Engineer: The site on this MerR transcriptional regulator from Actinomycetes is mostly helical, with aromatic and aliphatic side chains lying among acids and arginines. How does a nanobody cover the greasy parts while accommodating the charges?

The target sequence: MKSTGEMSIGEIAERFGLATHVLRHWESMGLLSPARAEGRWRVYGEGDVYRVAIILRARDAGLSLERIREMVTAQDPAVRAEVLQGQLSELRARLARIQASIDLLECALSCDHDDFTQCAHFQADLAERVSGIGWSAVQ

The starting nanobody: QVQLVESGGGLVQSGDSLRLSCTASGRTSSIIIIGWYRQAPGKRRELVADITFGDNPYYADSVKGRFTISRDNTKDTVYLQMNSLKPEDTAVYYCNALGLFSPKQYWGKGTQVTVSS

Structure prediction before any mutation:
């Protein structure tokens, strides 16, 4: 079953809301390898549609184009897993930092003082963060 | 995996409108393209419209301007609004999804749309 026929670079670019130079750039990086009609014109098929969709989805997950290239060109599934695990670890670390920032702001907002720096909850939270640095490292 | 359930098919007259829906369940976060194919009697199954994770719609030339694909806020349900229906739109309409890390496409069971003249 066909999902699409053969497409020009303009047609596949329009399908994904991309400029044609983006697709040329991805080809130069080895992310795409469209067939050539009569040895010259790029022709994009069903497999290229899938590849473009993968690249866009992976960029949304925060992967760089170079890491995406490593993932999609790897013959060894372990390489793909390593790339994905690395990104997952990075995203989890970012989530923890965002959560800590949310907790700090919620603490500040629950404070009754006009000056939140006088708030016992804010001061306790700040003291906890400072003690995490370690007094011996300061001395 | 992913399961797809269509609804909204039926019998309508030429010029009428109809809205199909497809609800995805299971590991839906892996879906990178979801959309609609149709198959008329004696014809190959053909793409009607699809939408990417980034909400970029695509339409076959035969339905452009008449059909609109959209996705709800949860992204688990995709709609096909079919306006100005013609007898040649008569077909079984299938929901289809393409997964990020699976070589497998997922298909619904299909819903019949019949447009009488």
């Amino acid at each position: 079953m066909k999902s699409t026929g053969e497409m020009s670079i303009g047609e596949i670019a329009e399908r994904f809301g991309l400029a044609t130079h983006v697709l040329r750039h991805w080809e130069s990086m080895g992310l795409l390898s469209p067939a050539r009609a009569e040895g010259r014109w790029r022709v994009y098929g069903e497999g290229d549609v899938y590849r473009v969709a993968i690249i866009l989805r992976a960029r949304d997950a925060g992967l760089s184009l170079e890491r995406i290239r490593e993932m999609v060109t790897a013959q060894d599934p372990a390489v793909r897993a390593e790339v994905l695990q690395g990104q997952l670890s990075e995203l989890r670390a970012r989530l923890a930092r965002i959560q800590a920032s949310i907790d700090l702001l919620e603490c500040a907002l629950s404070c009754d003082h006009d000056d939140f720096t006088q708030c016992a909850h804010f001061q306790a939270d700040l003291a906890e963060r400072v003690s995490g640095i370690g007094w011996s490292a300061v001395q | 995996q992913v399961q797809l359930v269509e609804s909204g098919g039926g019998l309508v007259q030429s010029g009428d409108s109809l809205r199909l829906s497809c609800t995805a369940s299971g590991r839906t976060s892996s879906i990178i393209i979801i959309g609609w194919y149709r198959q008329a009697p004696g014809k190959r199954r053909e793409l009607v419209a699809d939408i990417t994770f980034g909400d970029n719609p695509y339409y076959a030339d035969s339905v452009k301007g008449r059909f609109t694909i959209s996705r709800d806020n949860t992204k688990d349900t995709v709609y096909l609004q079919m306006n100005s229906l013609k007898p040649e739109d008569t077909a079984v309409y299938y929901c289809n999804a393409l997964g990020l890390f699976s070589p497998k496409q997922y298909w619904g069971k299909g819903t019949q749309v019949t447009v009488s003249s």

Analyst: All structures and binding verdicts here come from computation, not experiment. Numbering runs sequentially along each chain, with no antibody scheme. Initially, CDR1 meets the target's Tyr50, Ala53 and Arg57, CDR2 covers its Arg15, Phe16, Arg57 and Asp60, and CDR3 gathers around its Tyr50. Each mutant is compared with the reference, the best design so far.

Engineer: Does S29D with F101M retain, exceed or fall short of the starting design's binding?

Analyst: It is predicted to fall short. The binder's Ser29 in CDR1 makes a backbone hydrogen bond with target Arg57, and its Phe101 in CDR3 rests on target Leu84. The mutant has no reliable pose, so neither mutation can be singled out.

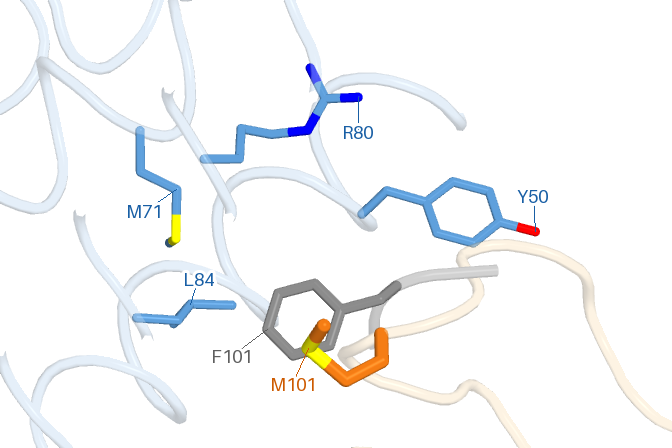
F101M near target Tyr50, Met71, Arg80 and Leu84, with the old side chain gray, the new one orange and target residues blue. In every panel, a dashed line is a polar contact in that particular model; the discussion ignores those that don't recur across predictions.

Engineer: Rate G54N and N56H in CDR2, with S102D in CDR3: helpful, harmful or neutral?

Analyst: Helpful, as modelled, and this becomes the reference. Binder Asn56 hydrogen-bonds to the backbone of target Arg15; His56 bonds to that of Glu14 and Gly17, still lying against Phe16. Binder Ile33 and Phe53 also gain contact with target Phe16 and Leu56, respectively. Asn54 makes no lasting contact, and the binder's backbone bonds from positions 29, 99 and 102 disappear. Histidine's fit against the target backbone may explain the gain, but it is not isolated.

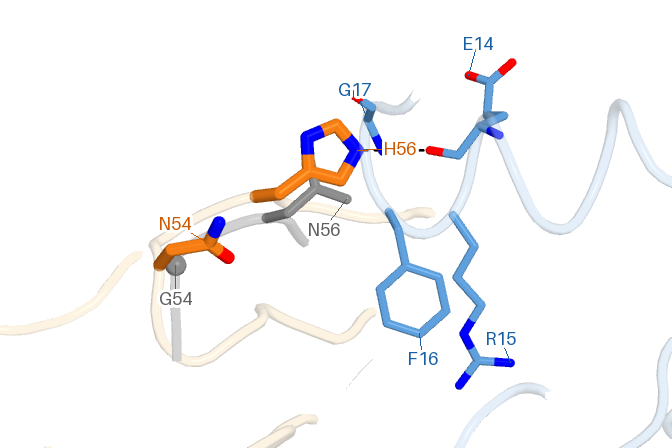
N56H and G54N, with target Glu14, Arg15, Phe16 and Gly17.

Engineer: Might a mutant with T52R, F53N and L100V bind more poorly?

Analyst: Yes, much poorer binding is expected, with no dependable pose. In the reference, binder Thr52 touches target Phe16, Phe53 spreads over Leu56, Arg57 and Asp60, and Leu100 makes a backbone bond to Tyr50. Adding charge beside Phe16 and removing a broad ring could both be costly.

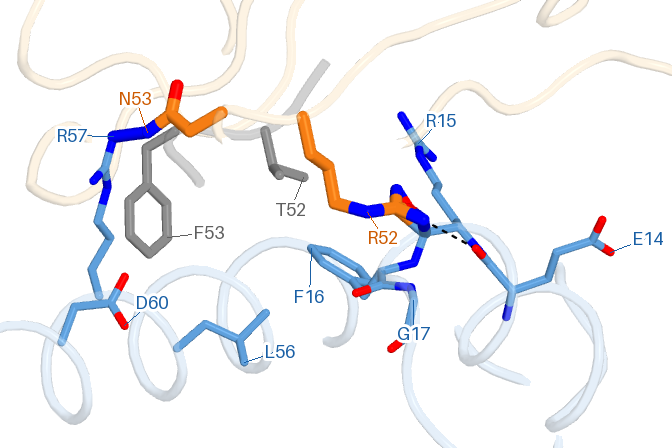
F53N and T52R, with target Arg15, Phe16, Leu56, Arg57 and Asp60.

Engineer: If the binder carried I32R, F53N and Y58N, would binding get stronger?

Analyst: No, it is predicted to weaken sharply, and placement becomes uncertain. The binder's Ile32 in CDR1 normally sits against target Tyr50, Ala53 and Arg57, and its Tyr58 in CDR2 against Arg15. Arginine at 32 might repel Arg57, while both asparagines give up aromatic surface.

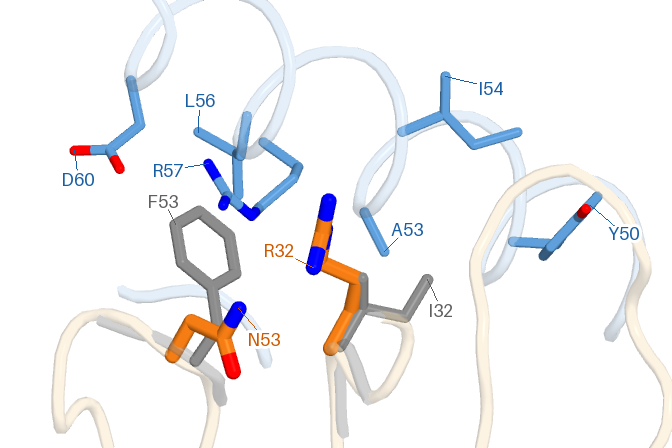
I32R and F53N laid onto the reference pose, with target Tyr50, Ala53, Leu56, Arg57 and Asp60.

Engineer: Do I33F, D50L and F101I give better affinity than the reference has?

Analyst: No, far poorer predicted affinity, without a credible pose. Leucine cannot reproduce the salt bridge from binder Asp50 in CDR2 to target Arg15. Phenylalanine may also crowd the spot where binder Ile33 meets target Phe16. The binder's Phe101 only grazes target Tyr50 in this reference, making it a less obvious cause.

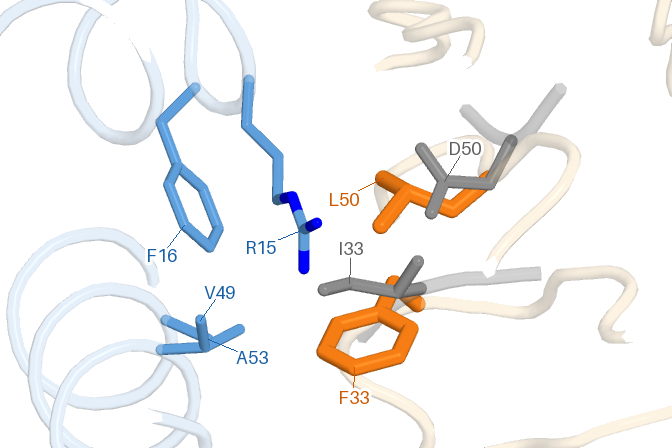
I33F and D50L, with target Arg15, Phe16, Val49 and Ala53.

Engineer: Explain what Y58T with L100W does to binding.

Analyst: The pair impairs it in the model. Binder Thr58 trades the ring's packing on target Arg15 for a hydrogen bond to that residue's backbone. Trp100 reaches target Ile54, Arg57 and Ala58 but loses leucine's backbone bond to Tyr50. The new contacts apparently do not repay the old.

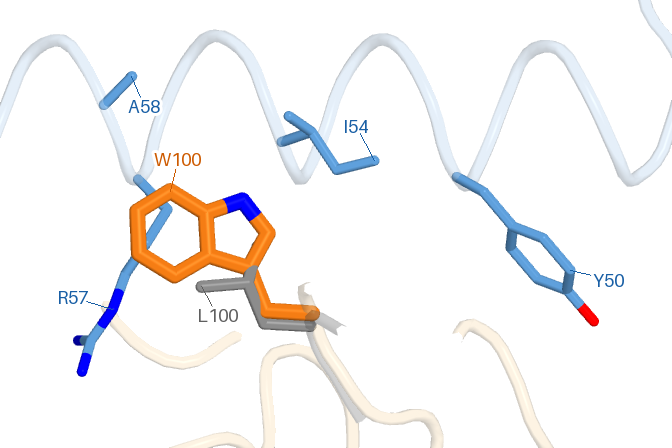
L100W, with target Tyr50, Ile54, Arg57 and Ala58.

Engineer: How does the mutant with H56I, L98Y and L100W compare with the reference?

Analyst: It roughly retains the predicted binding, so the reference stands. Binder Ile56 keeps contact with target Phe16 but loses histidine's hydrogen bonds. In CDR3, Tyr98 packs against target Tyr50 as leucine does, and both it and Gln105 now bond to target Glu46. Trp100 touches Arg57 and Ala58, this time keeping the Tyr50 bond. Gains in CDR3 may offset losses in CDR2.

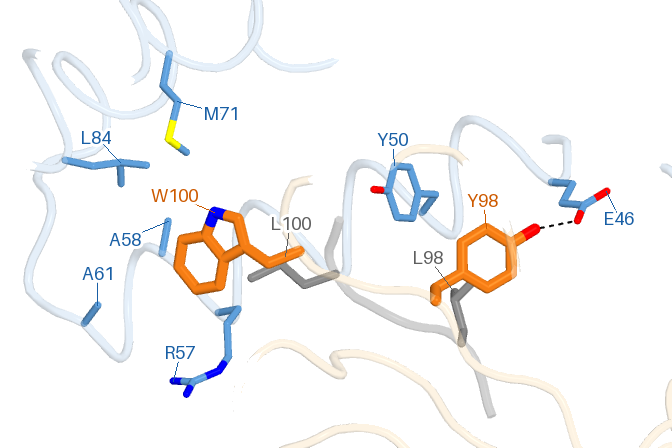
L100W and L98Y, with target Glu46, Tyr50, Arg57 and Ala58.

Engineer: Does Y58W alone help, hurt or make no difference?

Analyst: It is predicted to be neutral and is not kept. The binder's larger ring still lies against target Arg15 and extends to Glu14. Either aromatic seems to give arginine's flat end an adequate partner.

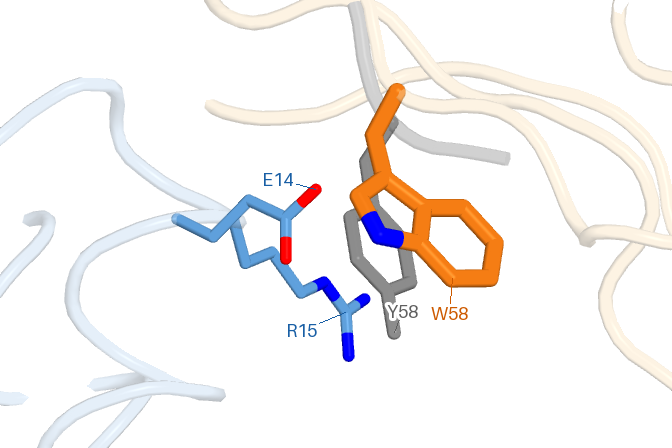
Y58W, with target Glu14 and Arg15.

Engineer: Might D50V with F53K be expected to bind less well?

Analyst: Yes, far less well by the prediction, and no pose is trustworthy. Valine removes the binder's acid from target Arg15. Lysine could in principle pair with target Asp60, but it replaces a ring with a positive charge close to Arg57. Either could be responsible.

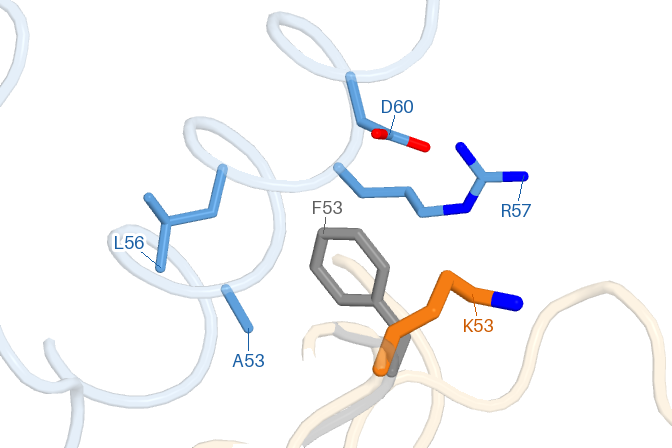
F53K laid onto the reference pose, with target Ala53, Leu56, Arg57 and Asp60.

Engineer: Would L98S, L100Y and D102Q, all in CDR3, strengthen binding?

Analyst: No, it should weaken instead. Binder Ser98 still touches target Tyr50, though with a smaller side chain. Tyr100 loses the backbone bond to Tyr50 and only brushes Ile54, while Gln102 gives up aspartate's faint contact. Binder Ile33 also leaves target Phe16 and His56 loses its bond to Gly17, suggesting that the disturbance spreads beyond CDR3.

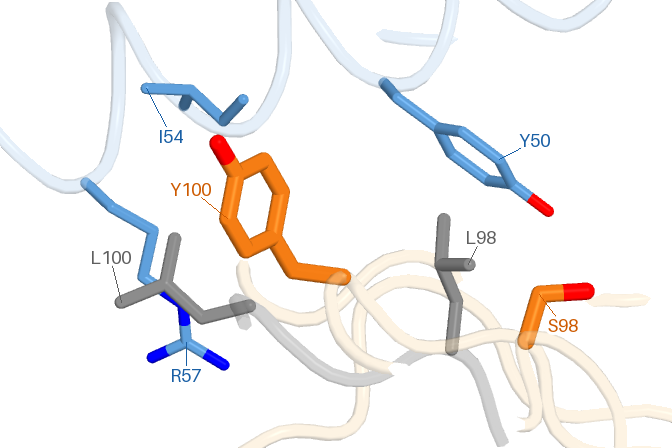
L100Y and L98S, with target Tyr50, Ile54 and Arg57.

Engineer: Is affinity better with I32F, F53I and L98I?

Analyst: No, computed affinity is far poorer, and the binder finds no convincing placement. All three positions stay hydrophobic, yet their shapes change against the target helix running from Tyr50 to Asp60. Greasiness alone appears insufficient, though the offending position is unclear.

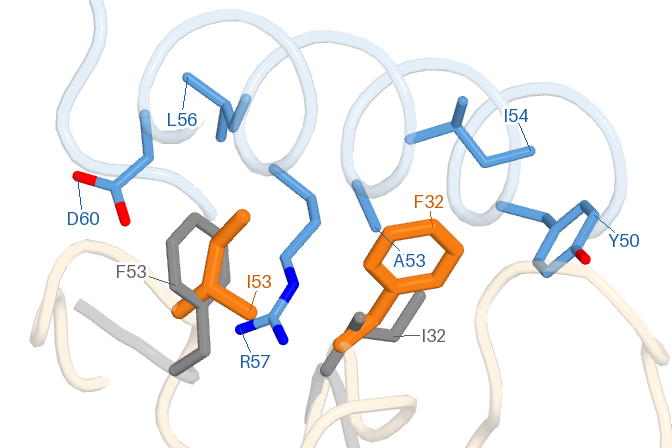
I32F and F53I, with target Tyr50, Ala53, Leu56, Arg57 and Asp60.

Engineer: What do Y58E and L98V do together?

Analyst: They severely impair predicted binding, leaving the pose unresolved. Glutamate at binder position 58 might seem suited to target Arg15, but it sacrifices the ring and brings negative charge near target Glu14. Valine at 98, shorter and branched near the backbone, may fit target Tyr50 less well than leucine.

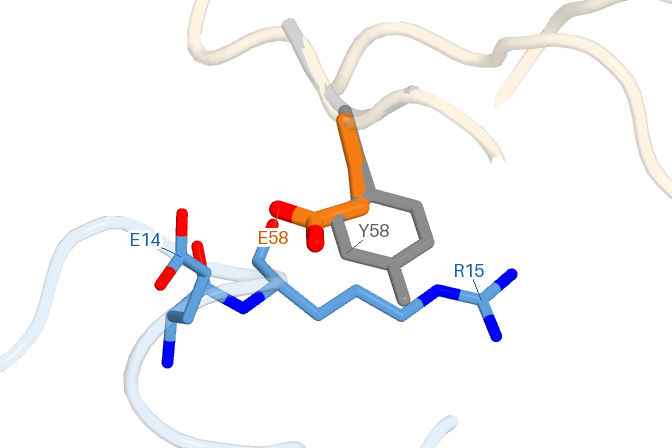
Y58E laid onto the reference pose, with target Glu14 and Arg15.

Engineer: Does G99K in CDR3 match, beat or trail the reference?

Analyst: It about matches it in the model and is not adopted. Lysine, like glycine, hardly meets target Tyr50. Binder Phe101 gains contact with target Met71 and Arg80, to no evident benefit.

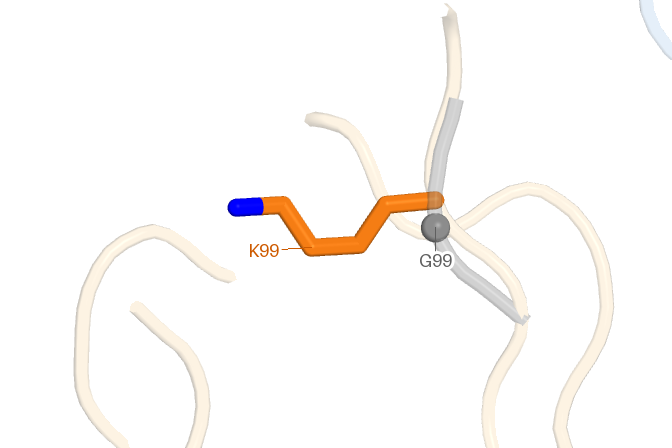
G99K, with no target residue close enough to be drawn.

Engineer: How do you rate T52L?

Analyst: It helps predicted binding and joins the reference. Both side chains at this CDR2 position touch target Phe16, but leucine is larger and wholly nonpolar, so it probably covers the ring better. The gain comes even though binder Ile32 loses contact with target Tyr50, and it belongs to this mutation alone.

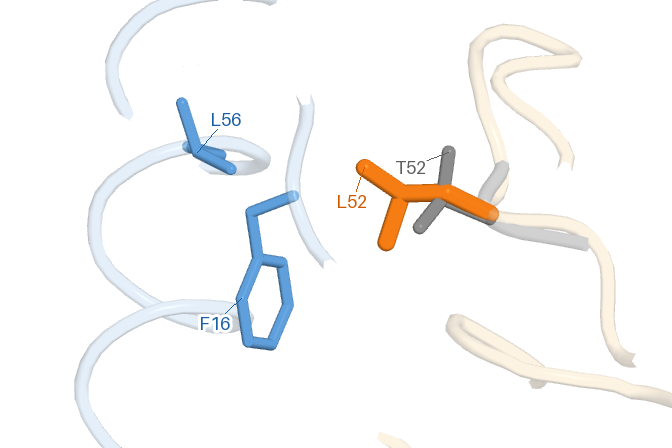
T52L, with target Phe16 and Leu56.

Engineer: Might D50E with Q105H bind more poorly?

Analyst: No, it should bind better, and both mutations are carried forward. Binder Glu50 preserves the salt bridge to target Arg15 on a longer side chain. In CDR3, His105 hydrogen-bonds to target Glu46, which glutamine scarcely reaches in the preceding design. Either or both could supply the gain.

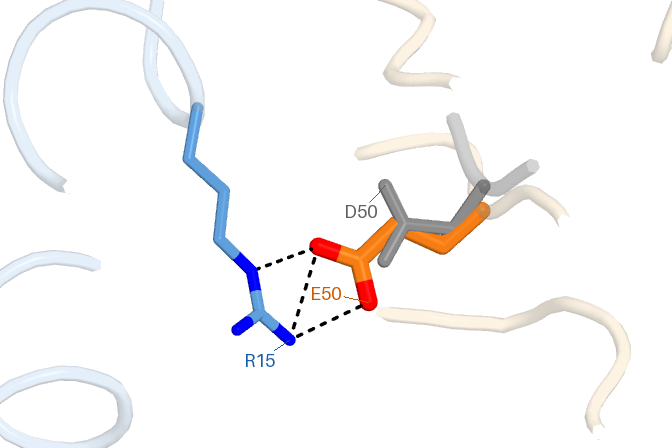
D50E, with target Arg15.

Engineer: If the binder carried L98G and G99I, would binding get stronger?

Analyst: No, the model has it weakening. Glycine removes the binder's Leu98 packing on target Tyr50, and Leu100 and Pro103 lose their hold on that residue too. Binder Ile33 parts from target Phe16. Ile99 makes a backbone bond to Tyr50 and Phe101 reaches target Met71, Arg80 and Leu84, but this seems inadequate compensation.

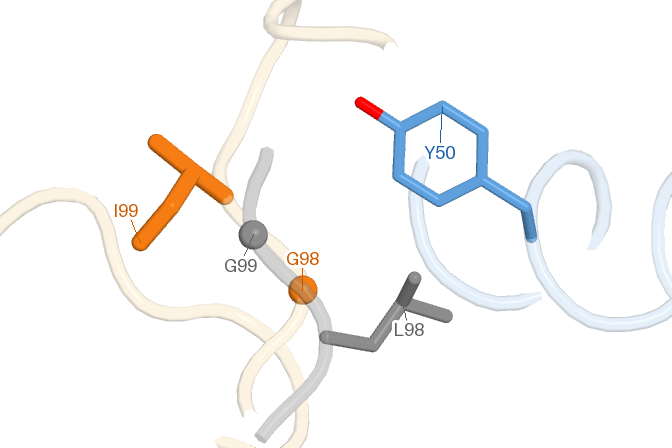
L98G and G99I, with target Tyr50.

Engineer: Which design comes out best overall?

Analyst: The one carrying D50E, T52L, G54N, N56H, S102D and Q105H. Its predicted binding is far better than the starting design's, although confidence in the interface is only moderate.

The final sequence: QVQLVESGGGLVQSGDSLRLSCTASGRTSSIIIIGWYRQAPGKRRELVAEILFNDHPYYADSVKGRFTISRDNTKDTVYLQMNSLKPEDTAVYYCNALGLFDPKHYWGKGTQVTVSS

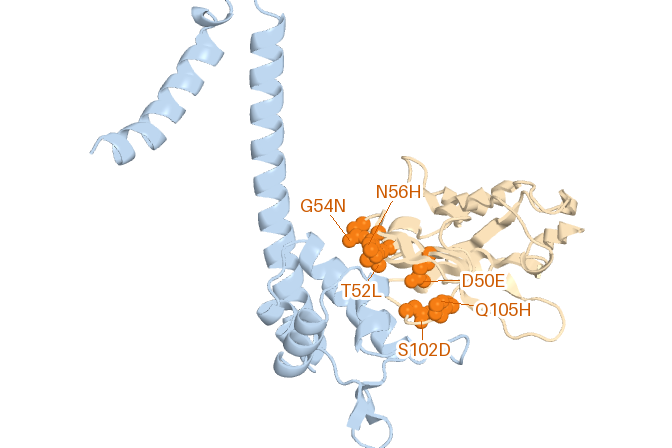
The final complex, with the target pale blue, the binder pale orange and side chains that differ from the start as orange spheres.

Engineer: So what does this target want from a binder?

Analyst: The predictions favor well-shaped nonpolar contacts with polar partners alongside. Around target Phe16, that means binder Leu52 and Ile33, with His56 bonding to the neighboring backbone. Target Arg15 is best served by an acid at binder position 50 and an aromatic at 58, while framework Lys64 pairs with target Glu14 in the final model.

Along the target helix, they favor binder Ile32 against Ala53, Ile54 and Arg57, and Phe53 across Leu56, Arg57 and Asp60. In CDR3, Leu98, Pro103 and the Leu100 backbone hold target Tyr50, and His105 offers a hydrogen bond to Glu46.

They argue against replacing Phe53, removing the acid at 50 or the ring at 58, putting arginine at 32 or 52, and using small or beta-branched residues at 98. Each of those warnings comes from combined mutations, so the blame on any single position remains an inference.